# Minibinder mutations against a Tatumella phage protein

The target is a phage protein from Tatumella.

Target sequence: MRRNKQEKLTESVLGEAVISLLEVNAPLNGSTLANCIKHMITVEVNPERSHALCCALAEVKASLSSAREADSVKTSAIPAFKDIKKH

Starting binder: QSILEFLRKLIQYIIDVLKDEDADREQKALIKAISPRVVRYIAEKLIEELSGDDRERLEKQKEFFDRAFDNGGGDIREAYEEFLDFLNRIA

Predicted structure:
Amino acid sequence: MRRNKQEKLTESVLGEAVISLLEVNAPLNGSTLANCIKHMITVEVNPERSHALCCALAEVKASLSSAREADSVKTSAIPAFKDIKKH
Amino acid sequence: QSILEFLRKLIQYIIDVLKDEDADREQKALIKAISPRVVRYIAEKLIEELSGDDRERLEKQKEFFDRAFDNGGGDIREAYEEFLDFLNRIA
Repeated sequence: MRRNKQEKLTESVLGEAVISLLEVNAPLNGSTLANCIKHMITVEVNPERSHALCCALAEVKASLSSAREADSVKTSAIPAFKDIKKH
Repeated sequence: QSILEFLRKLIQYIIDVLKDEDADREQKALIKAISPRVVRYIAEKLIEELSGDDRERLEKQKEFFDRAFDNGGGDIREAYEEFLDFLNRIA
């Protein structure tokens, strides 16, 4: 694995959050996942895991920003490849 | 519940969301962005529990899965379906 220890720990806590949602049959979406990670941050006592949880939360928020841009595509930016098709 | 059962449920859930035309676009985007990493994490945990041929085959299946996302293929759902079919065979 070429992933460093921090990246592996971030994936680990992200996986734990998803498992927690599946165990209670909660829907998996940006809001539920972010809320789950925020809760895990409040109870986490290990500084390395707490940092990894913050990183995971930031990644979820970044994915939500990307999804909101996709939803806005019909009213916003022309797809990135459109300028190359002018002939 | 076993790790295998969790992984099967997760992958089935991902497939169902990706197939649902009415599913929330934010949910689909989130699934596409983070699910490969979550699936990889859980698959690695399952590998730790397996031995022999099942372990070796799961390691190879995980490599195929990882490569499908690295290549940026348009068959992301097919990769999940193939992984689920494999998991059903070893269950």

All structures and outcomes here are computed predictions, untested by experiment.

## Gln27Met/Val38Phe

Per the model, Gln27Met/Val38Phe moves binding downward from the starting design. Originally, binder Gln27 hydrogen-bonds to the backbone of target Leu28, and Val38 rests on target Leu14 and Val18. The variant has no reliable bound structure. Methionine cannot make that side-chain bond and phenylalanine may be too bulky, so either could be responsible.

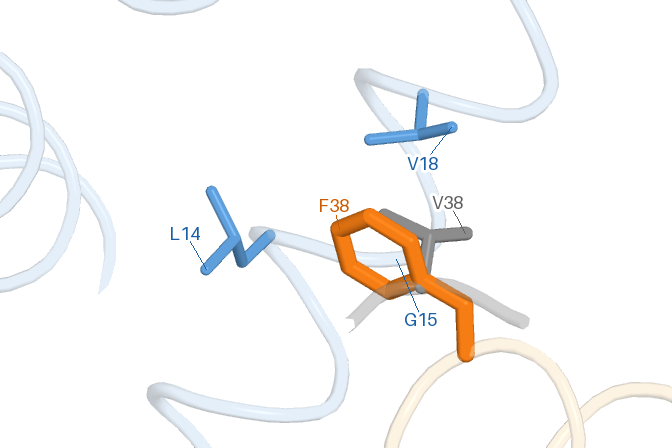
Val38Phe beside target Leu14, Gly15 and Val18, with the old side chain gray, the new one orange and target residues blue. Here and below, any dashes link polar atoms that lie close in one sampled model; the text counts only contacts that most of the models share.

## Ala33Ser/Arg37Lys/Glu44Asp

Ala33Ser/Arg37Lys/Glu44Asp weakens predicted affinity. Beforehand, binder Ala33 grazes target Ser63, Arg37 lies against target Glu11 and forms a salt bridge with Glu59, and Glu44 pairs with target Arg3. The variant cannot be placed confidently. Charges are preserved, so the shorter side chains at 37 and 44 may fail to reach their partners.

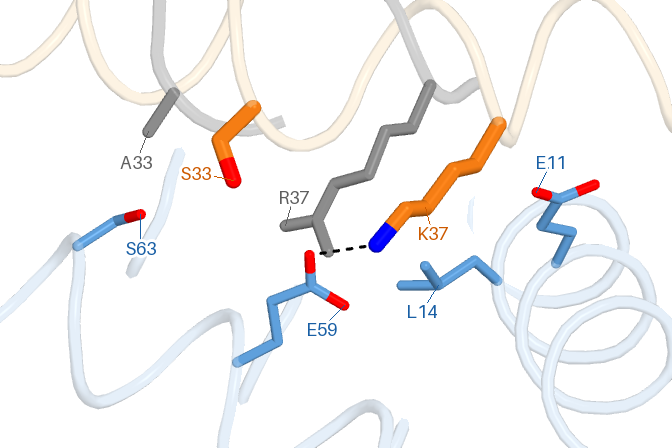
Arg37Lys and Ala33Ser with target Glu11, Leu14, Glu59 and Ser63.

## Ile3Met/Phe6Leu

Swap in Ile3Met/Phe6Leu and the design ends up a stronger predicted binder. In its first helix, Met3 brushes target Ile19, where Ile3 had no lasting contact, and Leu6 keeps the packing on target Glu23. Binder Lys9 gains hydrogen bonds to target Asn25 and the Leu22 backbone, suggesting that the helix seats better. Both mutations carry forward.

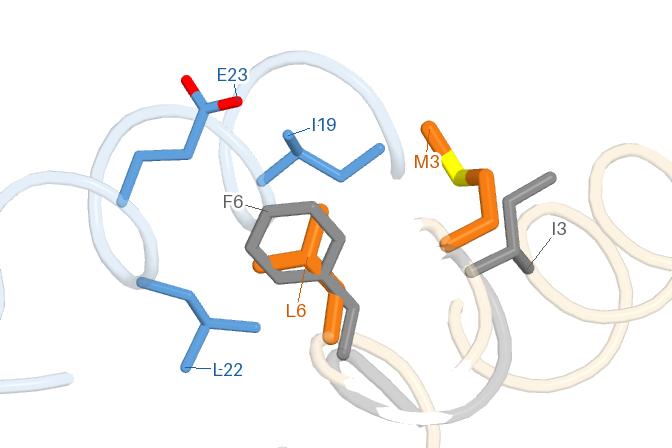
Phe6Leu and Ile3Met with target Ile19, Leu22 and Glu23.

## Glu26Gln/Ile42Val

Glu26Gln/Ile42Val has essentially no effect on modelled binding. Binder Gln26 gives up the salt bridge to target Arg68 but keeps Ala67 and adds packing on Leu64. Val42, like isoleucine, covers target Ile19. The salt bridge appears dispensable, and the best design so far stays unchanged.

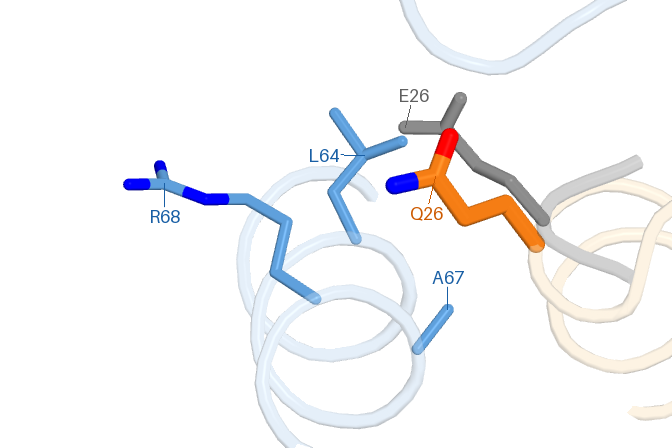
Glu26Gln with target Leu64, Ala67 and Arg68.

## Glu26Arg/Tyr41Met

For the Glu26Arg/Tyr41Met variant, predicted affinity declines sharply. Binder Glu26 had paired with target Arg68, while Tyr41 lay across target Ser12, Gly15, Glu16 and Ile19. No dependable complex emerges. Repulsion between the two arginines is plausible, but cannot be separated from the change at 41.

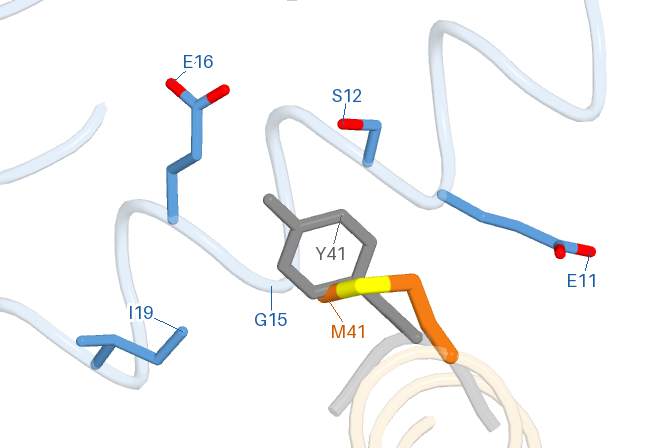
Tyr41Met with target Glu11, Ser12, Gly15, Glu16 and Ile19.

## Glu26Asp

Modelled binding after Glu26Asp moves neither up nor down. The shorter binder side chain touches target Leu64 and loses both Ala67 and the Arg68 salt bridge. This single mutation confirms that the model does not depend on that ion pair. Glu26 stays.

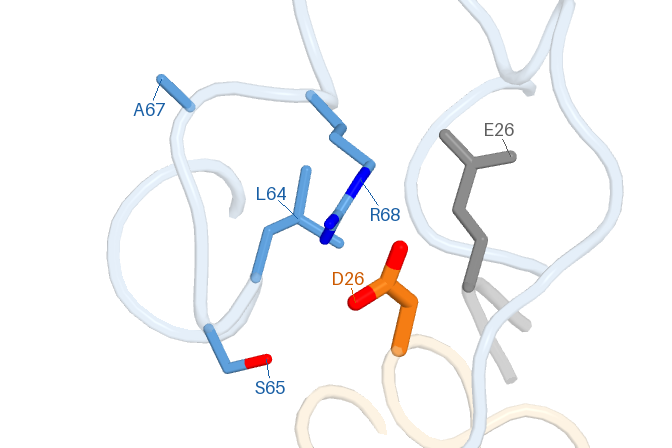
Glu26Asp with target Leu64, Ser65, Ala67 and Arg68.

## Ile34Glu/Ile42Val

Ile34Glu/Ile42Val greatly weakens predicted affinity. The binder's two isoleucines had packed on target Leu14 and Ile19, respectively, and the variant finds no convincing placement. Since Val42 was tolerated earlier, the likelier cause is Glu34, which would put a charge against a hydrophobic surface.

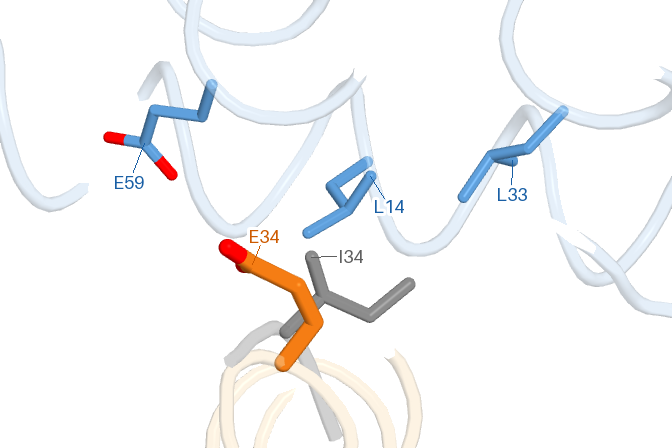
Ile34Glu with target Leu14, Leu33 and Glu59.

## Arg40Ala

With Arg40Ala, the design is expected to bind much like the best design so far. Binder Arg40 forms a salt bridge with target Glu11 but also sits near the positive target Arg3. Alanine has neither interaction, so the lost attraction and relieved repulsion may cancel. Arg40 is retained.

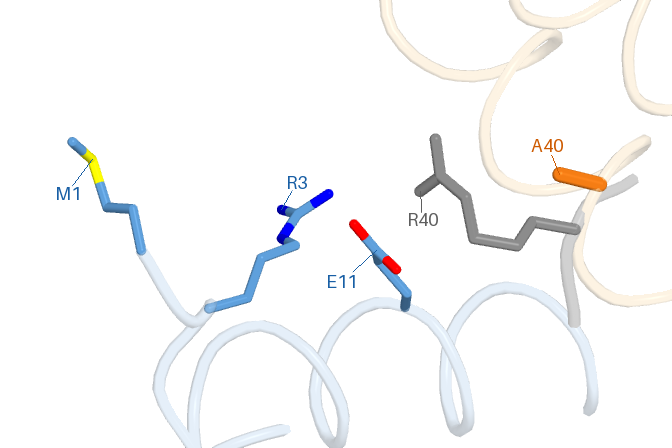
Arg40Ala with target Met1, Arg3 and Glu11.

## Gln27Asn/Ile42Leu/Lys45Arg

Gln27Asn/Ile42Leu/Lys45Arg is favorable for predicted binding. Binder Gln27 by now only grazes target Leu28, and Asn27 lightly touches Asn29 as well. Leu42 keeps the hydrophobic contact with target Ile19, while neither residue at 45 engages steadily. Binder Arg25 gains packing on target Lys74. These small shifts do not single out a cause, and all three mutations carry forward.

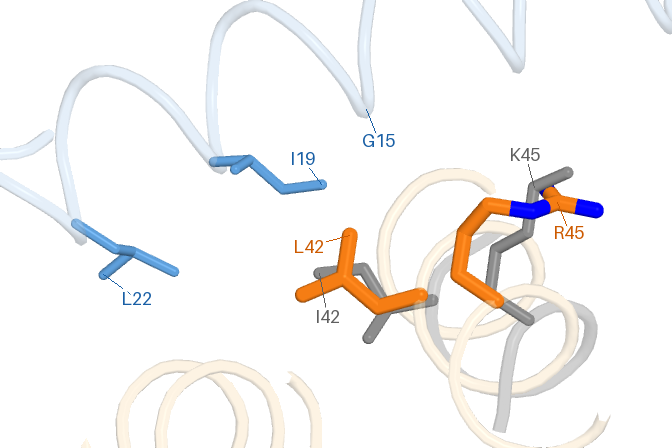
Ile42Leu and Lys45Arg with target Gly15, Ile19 and Leu22.

## Val38Gln

For Val38Gln, computed affinity declines steeply. Binder Gln38 still meets target Leu14 and Val18 and even hydrogen-bonds to the Gly15 backbone. However, binder Arg25 loses its salt bridge with target Asp71 and its contact with Lys74. A longer, polar side chain probably fits this hydrophobic spot poorly and shifts the helix.

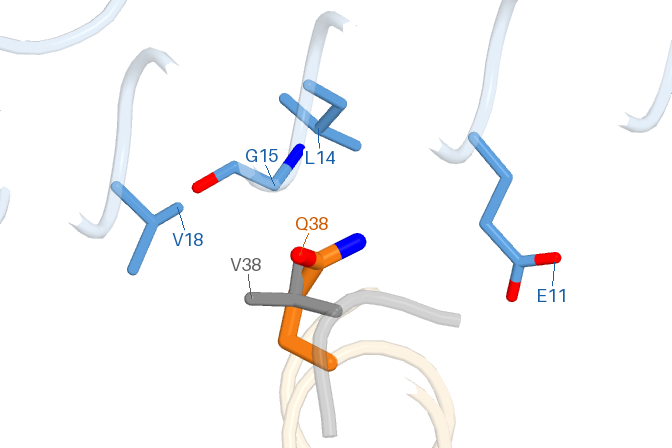
Val38Gln with target Glu11, Leu14, Gly15 and Val18.

## Glu26Met/Ala29His/Arg37Glu

Per the model, Glu26Met/Ala29His/Arg37Glu moves binding downward. Binder Met26 adds packing on target Arg68. His29 reaches beyond alanine's light touch, bonding to the target Ser63 backbone and resting on Ser66 and Ala67. But Glu37 turns the salt bridge with target Glu59 into a like-charge encounter, and binder Leu30 loses target Leu33. The charge reversal may outweigh the added contacts.

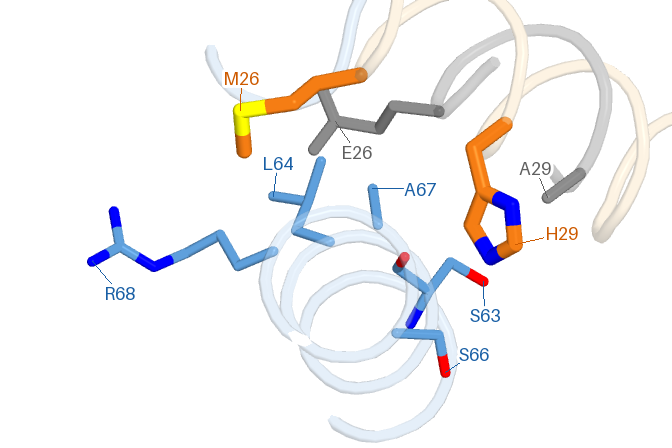
Glu26Met and Ala29His with target Ser63, Leu64, Ser66, Ala67 and Arg68.

## Gln1Val/Arg37Phe

Gln1Val/Arg37Phe weakens modelled affinity. At the binder's N-terminus, valine drops the hydrogen bond to the target Glu23 backbone. Phe37 still lies against target Glu11 but cannot pair with Glu59. Every variant replacing Arg37 has fared worse, which suggests a preference for arginine, although none changes it alone.

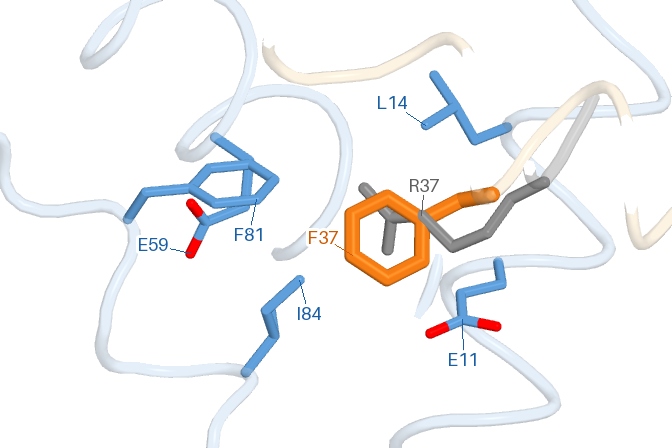
Arg37Phe with target Glu11, Leu14 and Glu59.

## Leu10Met/Tyr41Asp

Swap in Leu10Met/Tyr41Asp and the design ends up a stronger predicted binder. Binder Met10 packs against target Leu22 and Leu28, which leucine only skimmed. Asp41 trades tyrosine's broad footprint for contact with target Glu11. Binder Arg45 now hydrogen-bonds to the side chain and backbone of target Ser12 and rests on Ile19, perhaps using space the ring vacated. Both mutations carry forward, with their separate contributions unresolved.

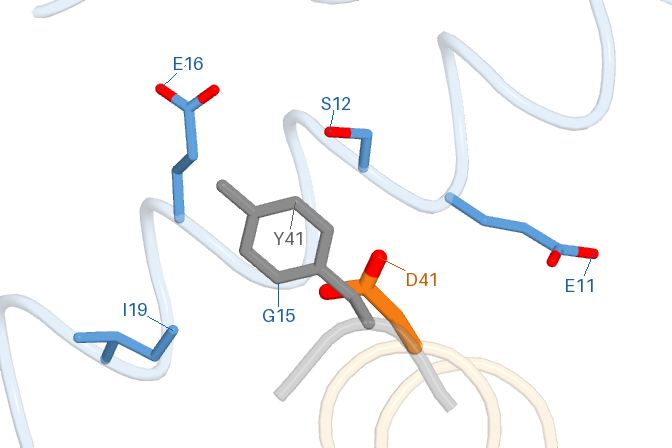
Tyr41Asp with target Glu11, Ser12, Gly15, Glu16 and Ile19.

## Met10Val/Glu26Arg

Met10Val/Glu26Arg is strongly unfavorable in the prediction, leaving no reliable complex. Binder Val10 may be too short to cover target Leu22 and Leu28 as methionine does. Arg26 again replaces a partner of target Arg68 with a like charge. Both Arg26 variants fare much worse, though each includes another mutation.

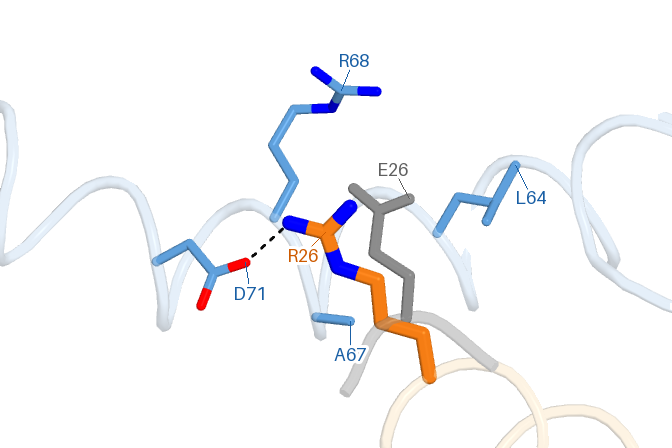
Glu26Arg with target Leu64, Ala67, Arg68 and Asp71.

## Val38Phe/Asp66Gly

For Val38Phe/Asp66Gly, predicted affinity declines heavily. Binder Phe38 keeps target Val18 but loses Leu14. The binder's first helix also loosens, with Met3, Leu6 and Met10 losing target Ile19, Leu22 and Leu28, respectively. The ring may wedge the partners apart. Position 66 makes no lasting target contact, though glycine could destabilize the binder's third helix.

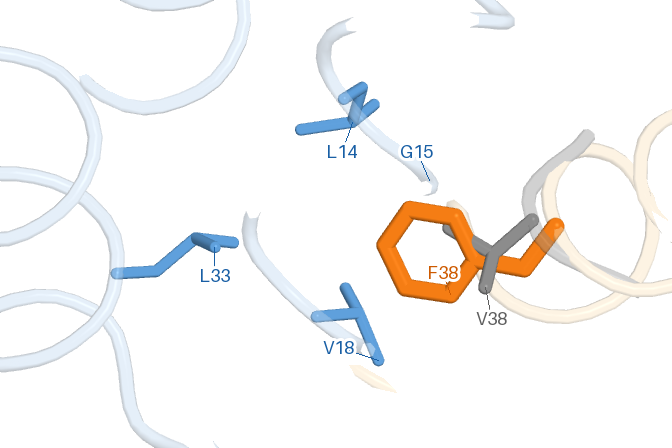
Val38Phe with target Leu14, Gly15, Val18 and Leu33.

## Ser35Gly

Modelled binding after Ser35Gly moves upward. Neither residue at this position in the binder's second helix steadily touches the target, and binder Val38 actually loses its packing on target Leu14. The contacts do not explain the gain. Gly35 carries forward.

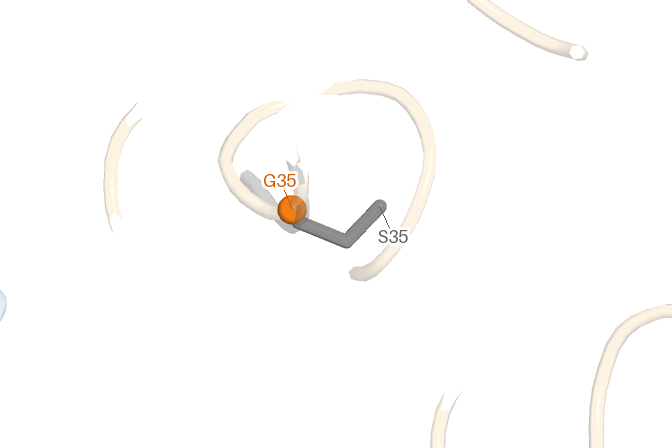
Ser35Gly, with no target residue near enough to be drawn.

## Arg25Glu/Asp54Ala/Asp70Arg

Arg25Glu/Asp54Ala/Asp70Arg leaves predicted affinity about as is. Binder Glu25 only skims target Ala67, losing the Asp71 salt bridge along with the repulsion from Lys74. Binder Glu26 lets go of target Ala67 and Arg68. Arg70 loses aspartate's contact with target Met1, and position 54 stays off the interface. These peripheral contacts seem expendable, but the mutations are not kept.

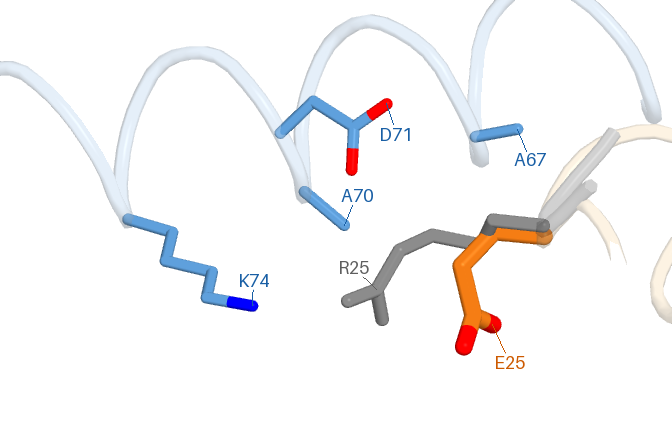
Arg25Glu with target Ala67, Ala70, Asp71 and Lys74.

## Ala33Gly/Glu44Ala

With Ala33Gly/Glu44Ala, the design ends up a weaker predicted binder. Binder Gly33 grazes target Ser63 just as alanine does, while Ala44 loses the salt bridge to target Arg3. That loss is the visible explanation, although glycine may also weaken the helix.

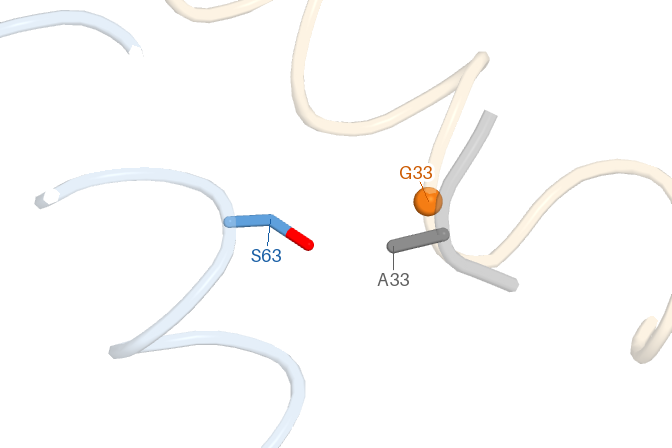
Ala33Gly with target Ser63.

## The final design

The best design overall carries Ile3Met/Phe6Leu/Leu10Met/Gln27Asn/Ser35Gly/Tyr41Asp/Ile42Leu/Lys45Arg. It is predicted to bind far better than the starting design, with a confidently modelled interface.

Final binder: QSMLELLRKMIQYIIDVLKDEDADRENKALIKAIGPRVVRDLAERLIEELSGDDRERLEKQKEFFDRAFDNGGGDIREAYEEFLDFLNRIA

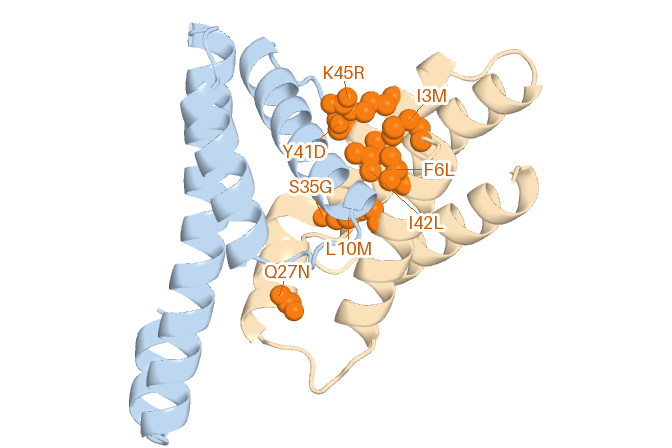
The final complex, with the target pale blue, the binder pale orange and side chains that differ from the start as orange spheres.

## What the target wants

The predictions favor aliphatic side chains over the target's hydrophobic surface. Binder Met3, Leu6 and Met10 cover target Val18, Ile19, Leu22 and Leu28, while Ile34, Val38 and Leu42 meet target Leu14, Val18 and Ile19. Binder Leu30 rests on target Leu33 and Val60. Position 38 does best with small, nonpolar valine, and glycine is preferred to serine at 35.

Around this core, the predictions favor keeping binder Arg37 opposite target Glu59 and Glu44 opposite target Arg3, though neither is tested alone. Binder Arg45 bonds to target Ser12 when position 41 is aspartate, and Lys9 and Tyr13 bond to the target backbone at Leu22 and Leu28. The salt bridges from binder positions 25, 26 and 40 appear optional.

The clearest thing to avoid is glutamine at binder position 38. Combined mutations also argue against an aromatic ring there, a negative charge at 34 or 37, arginine at 26 and a short side chain at 10.